User: The target is a DUF2283 domain-containing protein from Methanobrevibacter: MKSKDKIFEVEYFYNESIDTLGIKVKRDFQYGQTVEMDEGILLDFDIDNVPTALELLNASEKLSVPKESFEKMHCFNMKVCVDKDSILMCAIFGFMIPNKDDEYELNYFIENNFDFVPTETELVIV

The starting binder is a nanobody: EVQLVESGGGLVKPGGSLRLSCAASGFTFSDYNMAWFRQAPGKEREFVSKISDDGRTSYADSVKGRFTISRDNAKNSLYLQMNSLRAEDTAVYYCARSEEPFIVAISIWGQGTLVTVSS

Here is the predicted structure of the unmutated complex.
Amino acid sequence: MKSKDKIFEVEYFYNESIDTLGIKVKRDFQYGQTVEMDEGILLDFDIDNVPTALELLNASEKLSVPKESFEKMHCFNMKVCVDKDSILMCAIFGFMIPNKDDEYELNYFIENNFDFVPTETELVIV
Amino acid sequence: EVQLVESGGGLVKPGGSLRLSCAASGFTFSDYNMAWFRQAPGKEREFVSKISDDGRTSYADSVKGRFTISRDNAKNSLYLQMNSLRAEDTAVYYCARSEEPFIVAISIWGQGTLVTVSS
Repeated sequence: MKSKDKIFEVEYFYNESIDTLGIKVKRDFQYGQTVEMDEGILLDFDIDNVPTALELLNASEKLSVPKESFEKMHCFNMKVCVDKDSILMCAIFGFMIPNKDDEYELNYFIENNFDFVPTETELVIV
Repeated sequence: EVQLVESGGGLVKPGGSLRLSCAASGFTFSDYNMAWFRQAPGKEREFVSKISDDGRTSYADSVKGRFTISRDNAKNSLYLQMNSLRAEDTAVYYCARSEEPFIVAISIWGQGTLVTVSS
């Protein structure tokens, strides 16, 4: 039976010196491993292979927003779907930009070459 | 004072190997997550590999299978074994300490060591 309905509240951090946006669950976890979904798109999992964080390296370039946009991120929703053959990630970001209120979407798909069991996980800013 | 000092860089031919070292001091090395980054001329800093305090490793796809990160907590040292080197691996390589197993939590950097891969 597939485990699902894992919805986790997250917090975010921006490290300007390396232009990295980190979004991680608020709860304690033991780090397990990191999967690169695409160049500079890192999806972290705990020891039970549950998604715990998303890290975007070169985030301002990837999202085509000014670095100051990361001071006022007002929404985030990421769904990670693991099935037998694939890992799918869809993330939506919302930034408070003067005179502009846009949402940005990233979608990535890779082969599931890991021993991850099928599951769905959602990470959200509440 | 917290310090990270890299060594082992140099000039190497394509297909060759190098082993980078990072000597850590001023903190309890075994309590921290560590990483390697690199920066080629005119490019932004790029993630290479990370290792958690309990030894779990991750690699950028561009180096997976060729590079191996390791740590020796008794010697307060971080290592990067680089095999099958390519011209695109030419960069200054940086040792980094992170407060958590996340790249975003990196706050301490070494000065870097230059690796040049050229025929």

Where does it sit?

Expert: It lies across the target's strands and nearby loops. Numbering each chain sequentially, its CDR3 forms backbone hydrogen bonds with target Asn15 and Glu55, while CDR2 meets target Tyr31, Thr34 and Asp44. Framework aromatics cover target Ile18, Leu42 and Leu57. All structures and outcomes here are computed, not measured.

User: What does K50L+R56G+S58Y do?

Expert: It is predicted to be strongly deleterious. Originally, binder Lys50 forms salt bridges with target Asp44 and Glu55, while binder Arg56 and Ser58 hydrogen-bond to target Tyr31. The variant has no reliable placement. Losing those polar links may be why, but no single substitution can be blamed.

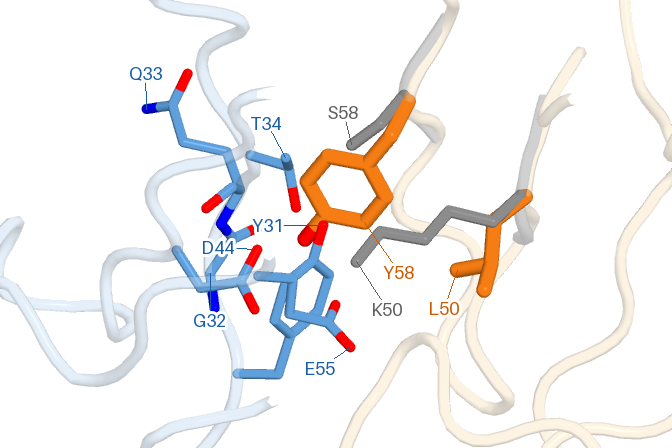
S58Y and K50L are overlaid on the earlier pose near target Tyr31, Thr34, Asp44 and Glu55, with old side chains gray, new ones orange and target residues blue. Only one of the repeated predictions is pictured each time, with dashes for its possible hydrogen bonds; the discussion ignores those that don't recur across predictions.

User: And V104K?

Expert: The modelled interaction gets much weaker. Binder Val104 nestles against target Phe13, Tyr14, Asn15, Thr20 and Gly22. With lysine, the model cannot settle on a pose, perhaps because a long, charged chain fits poorly where the backbones pair.

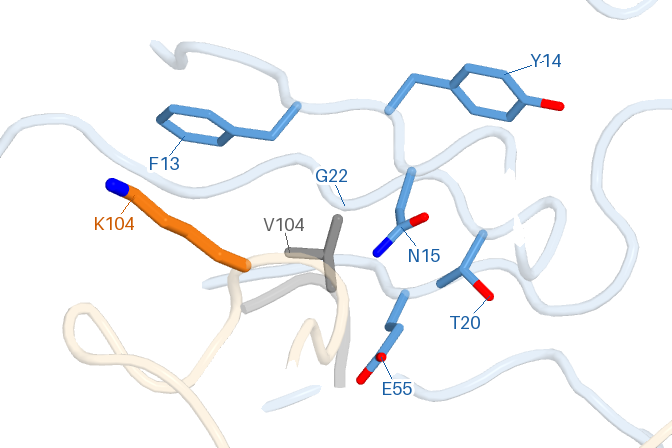
V104K is shown with target Phe13, Asn15, Thr20 and Gly22.

User: What about S52E?

Expert: This variant is far inferior by the score. Binder Ser52 rests against target Tyr31, and glutamate leaves no dependable pose. Extra bulk or negative charge near an acidic surface could be responsible.

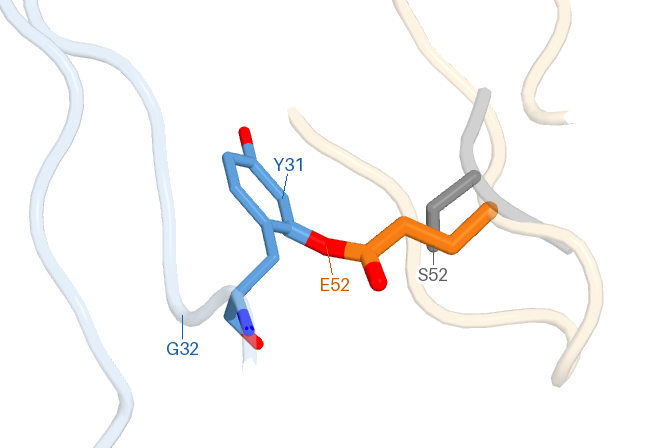
S52E appears beside target Tyr31 and Gly32.

User: How does V104E fare?

Expert: It is predicted to be neutral. The pose shifts, and binder Glu104 only grazes target Glu55 instead of filling valine's niche. Binder Ile103 loses its backbone bond to target Glu55, while binder Arg45 gains a hydrogen bond to target Thr20. The rearrangement may compensate, so this doesn't show that the niche accepts charge.

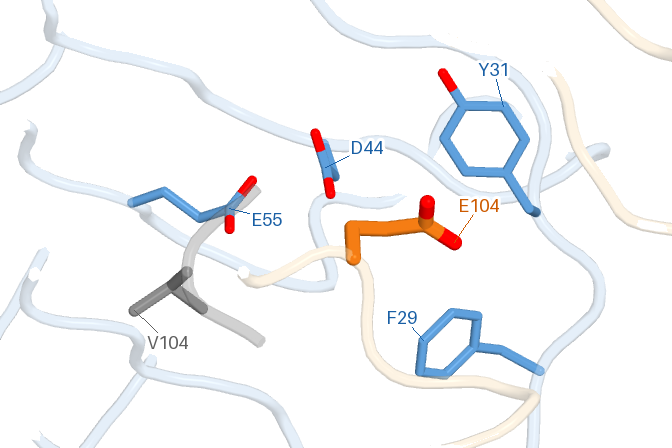
V104E is shown near target Tyr31, Asp44 and Glu55, with the old binder overlaid on the new pose.

User: What happens with S58R+E100D+I106R?

Expert: By the model, it is much less likely to bind. In the baseline, binder Ser58 hydrogen-bonds to target Tyr31 and Thr34, binder Glu100 pairs with target Lys24, and the backbone of binder Ile106 bonds to target Asn15. The variant cannot be placed reliably. The bulky arginines may interfere, but their effects aren't isolated.

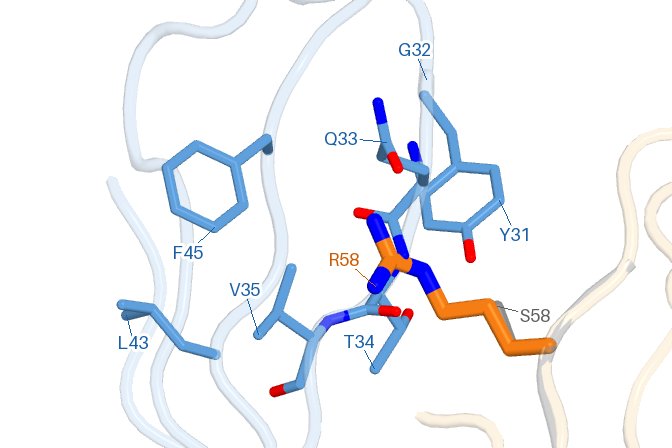
S58R is overlaid on the earlier pose near target Tyr31, Gln33 and Thr34.

User: And S52W+Y59Q+F102G?

Expert: The prediction is strongly deleterious. Binder Phe102 originally lies against target Lys24, Phe29, Asp44, Ala53 and Glu55, whereas binder Tyr59 has no lasting contact. No trustworthy pose emerges. Glycine removes the ring, and tryptophan might crowd target Tyr31, so either could contribute.

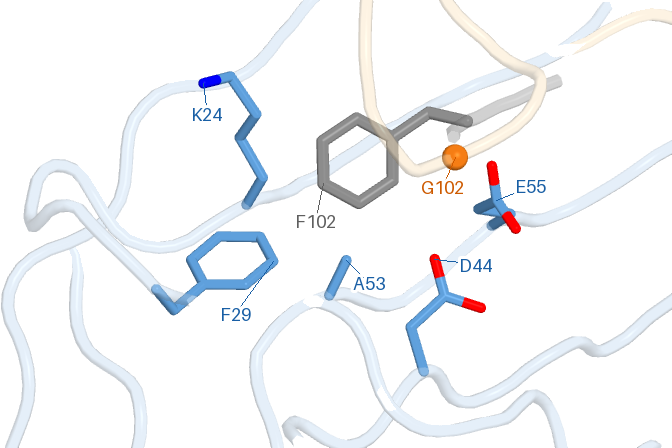
F102G is shown among target Lys24, Phe29, Asp44, Ala53 and Glu55.

User: What does V104A do?

Expert: It is predicted to be beneficial and becomes the baseline. Binder Ala104 keeps the backbone bonds to target Asn15 and Glu55 but gives up valine's packing, and binder Ser58 loses its bond to target Tyr31. These contacts don't explain the gain, though a methyl group may let the backbones pair more comfortably.

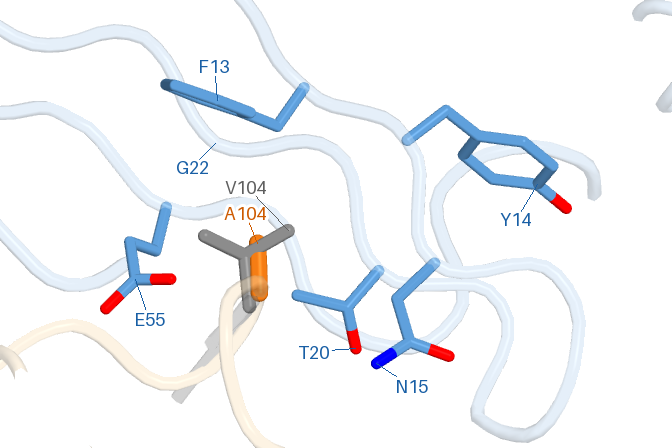
V104A appears with target Phe13, Asn15, Thr20 and Glu55.

User: How about P101D+I103T+A104V?

Expert: The modelled interaction gets weaker. In a shifted pose, binder Thr103 hydrogen-bonds to target Asp44 and Glu55, but binder Asp101 lacks proline's contact with target Tyr31, and binder Val104 lacks the backbone bond to target Asn15. The salt bridge to target Lys24 also goes. The new bonds apparently don't offset the losses.

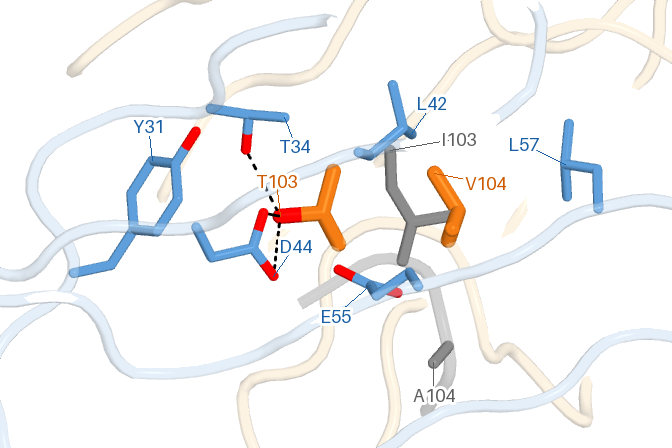
A104V and I103T are shown near target Leu42, Asp44 and Glu55, with the old binder overlaid on the new pose.

User: And D54G+R56S+P101G?

Expert: It is inferior by the score. Binder Asp54's hydrogen bond to target Gln30 disappears, as do the contacts of binder Arg56 and Pro101 with target Tyr31. The serine merely brushes target Gly32. Uncovering the tyrosine and loosening the loops with glycines are both plausible costs.

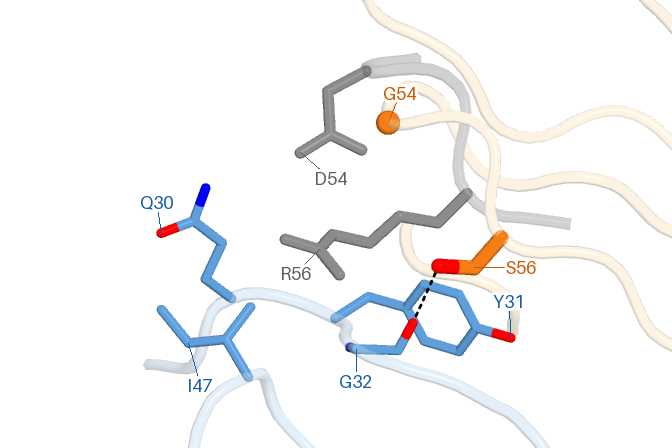
R56S and D54G appear beside target Gln30, Tyr31, Gly32 and Ile47.

User: What comes of A105L?

Expert: The modelled interaction is essentially unchanged, so the substitution isn't kept. Binder Ala105 has no consistent partner, whereas leucine reaches target Phe13. That hydrophobic pairing is chemically reasonable, but an added contact need not improve a design.

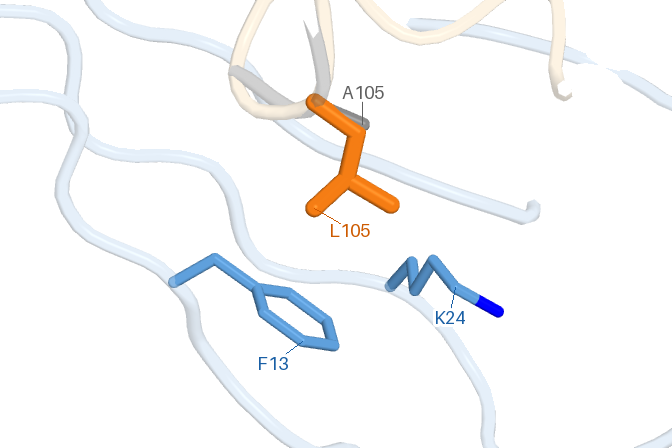
A105L is shown with target Phe13 and Lys24.

User: What about F102L?

Expert: This variant is more likely to bind, by the model, and is carried forward. Binder Leu102 retains the ring's contacts with target Phe13, Gly22, Lys24 and Glu55, dropping Ile23 and Ala53. Binder Glu100 and Ala104 now touch target Phe13, and binder Glu44 and Glu46 no longer sit close to target Glu61 and Glu39. A smaller hydrophobic side chain may let the loop settle better.

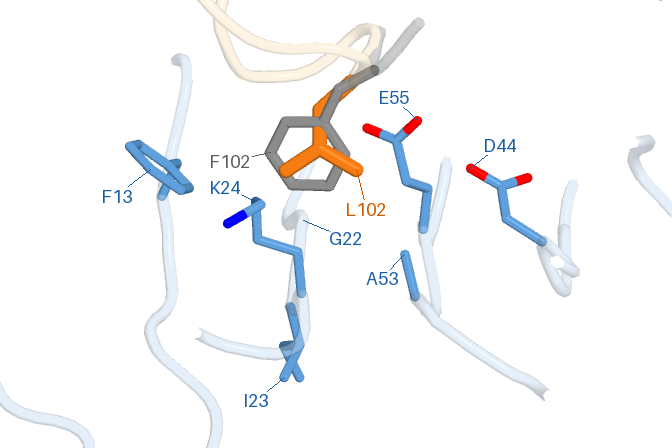
F102L appears among target Phe13, Gly22, Lys24 and Glu55.

User: How does E100D+A105L+S107D fare?

Expert: It is superior by the score and becomes the baseline. Binder Glu100 sits near the like-charged target Glu11, whereas the shorter Asp100 forms a salt bridge with target Lys24. Binder Leu105 meets target Phe13, and position 107 has no stable contact either way. The charge pairing is a plausible cause, since A105L alone is neutral on an earlier baseline, but the credit belongs to the combination.

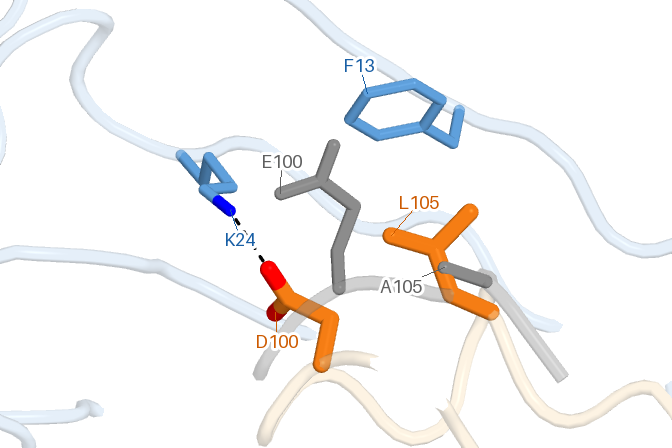
E100D and A105L are shown beside target Phe13 and Lys24.

User: And A104N?

Expert: The modelled interaction becomes far weaker. Binder Ala104 touches target Thr20 and makes backbone bonds to target Asn15 and Glu55. Asparagine instead bonds to the backbone of target Phe13, the pose shifts, and links to target Thr34 and Glu36 are lost. Accommodating the amide seems to disturb the wider interface.

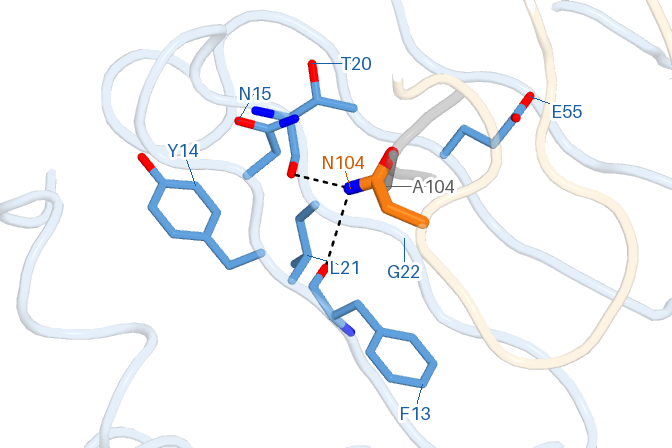
A104N appears with target Phe13, Asn15, Thr20 and Glu55.

User: What does R56S do alone?

Expert: It is predicted to be deleterious. Binder Arg56 bonds to the backbone of target Tyr31 and lies along target Tyr31, Gly32 and Ile47. Serine offers a bond to the backbone of target Gly32 without that packing, suggesting that arginine's reach matters.

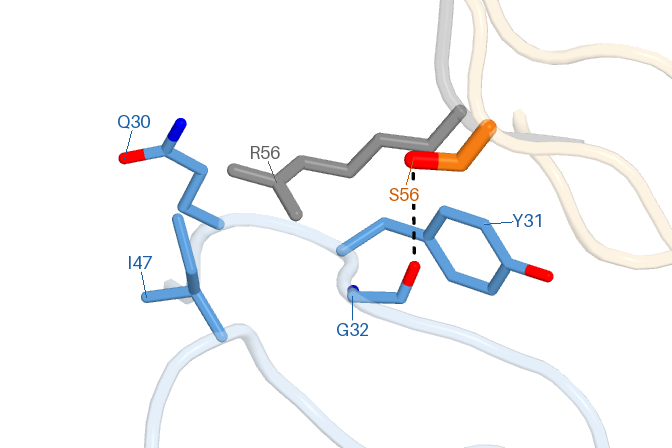
R56S is shown near target Tyr31, Gly32 and Ile47.

User: How about S58E?

Expert: By the model, it is less likely to bind. Binder Glu58 keeps serine's bond to the backbone of target Thr34 but loses the one to target Tyr31. Binder Lys50, Asp54 and Arg56 also lose contacts with target Gln30 or Tyr31. Added length or negative charge may be the cost.

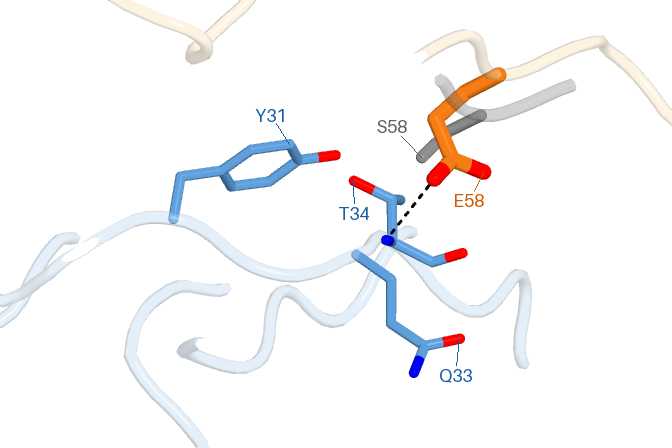
S58E appears beside target Tyr31, Gln33 and Thr34.

User: What happens with A104T?

Expert: It is about level by the score, so alanine stays. Binder Thr104 preserves the backbone bonds, fills valine's former niche and adds hydrogen bonds to target Gly22 and Glu55. Meanwhile binder Asp100, Leu102 and Ile103 lose some packing. Its hydroxyl may pay for its bulk in a way that valine cannot.

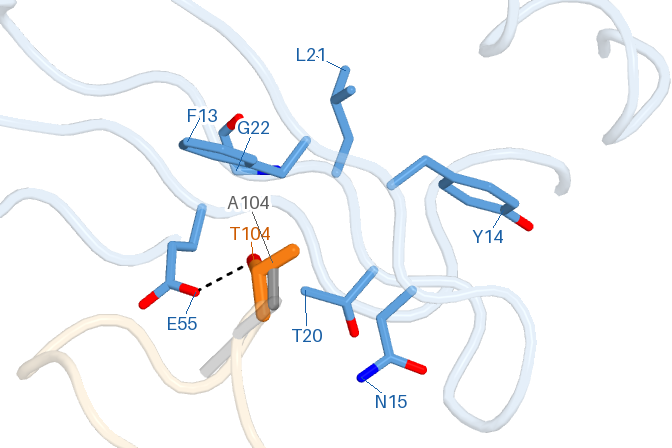
A104T is shown among target Phe13, Asn15, Thr20, Gly22 and Glu55.

User: And P101K?

Expert: The modelled interaction weakens. Binder Lys101 touches target Tyr31 as proline does, but binder Asp54 loses its bond to target Gln30, and binder Arg56 leaves target Ile47. The local contact doesn't explain the result; proline's rigidity may help shape the loop.

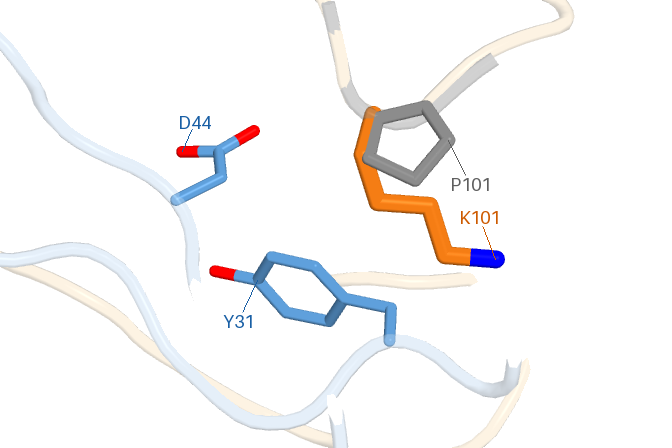
P101K appears with target Tyr31 and Asp44.

User: What does S58T do?

Expert: It is predicted to be neutral, and serine stays. Binder Thr58 trades serine's hydrogen bonds for packing against target Thr34, while binder Arg56 switches its bond from the backbone of target Tyr31 to that of Gly32. Losses elsewhere resemble those with S58E, so they probably don't account for glutamate's penalty alone.

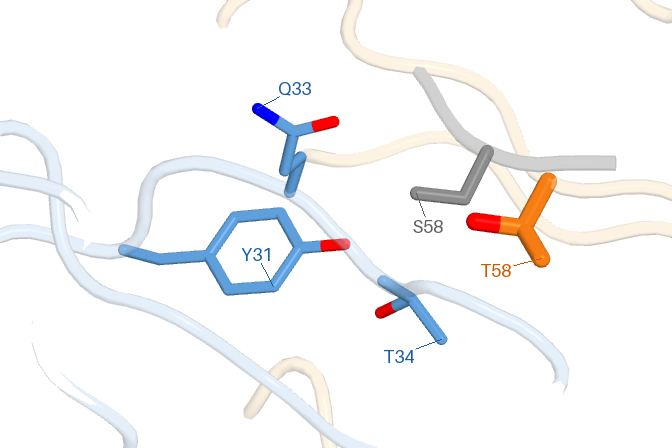
S58T is shown beside target Tyr31, Gln33 and Thr34.

User: Which design is best overall?

Expert: The one carrying E100D+F102L+V104A+A105L+S107D, which is far superior to the start by the score: EVQLVESGGGLVKPGGSLRLSCAASGFTFSDYNMAWFRQAPGKEREFVSKISDDGRTSYADSVKGRFTISRDNAKNSLYLQMNSLRAEDTAVYYCARSEDPLIALIDIWGQGTLVTVSS

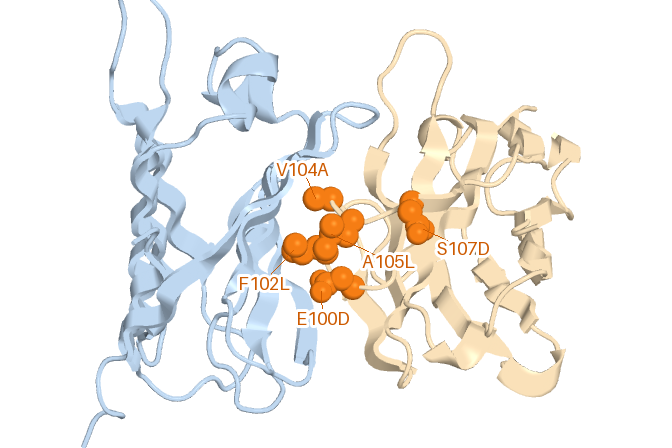
The final complex shows the target in pale blue and the binder in pale orange, with side chains that differ from the start as orange spheres.

User: What does this target want from a binder?

Expert: The predictions favor a CDR3 whose backbone, at positions 103, 104 and 106, pairs with target Asn15 and Glu55. Alanine suits binder position 104, with threonine comparable, and leucine is preferred to phenylalanine at 102. Binder Pro101 is worth keeping. Binder Asp100 beside target Lys24 and Leu105 against target Phe13 are supported only as a group with Asp107.

In CDR2, they favor the long Arg56 across target Tyr31, Ser52 beside it, and serine or threonine at 58. Binder Lys50 complements target Asp44, though its contribution is never isolated.

They disfavor lysine or asparagine at binder position 104, lysine at 101, glutamate at 52 or 58, and shortening Arg56 to serine. Extra hydrogen bonds or packing are no guarantee of improvement when existing contacts give way.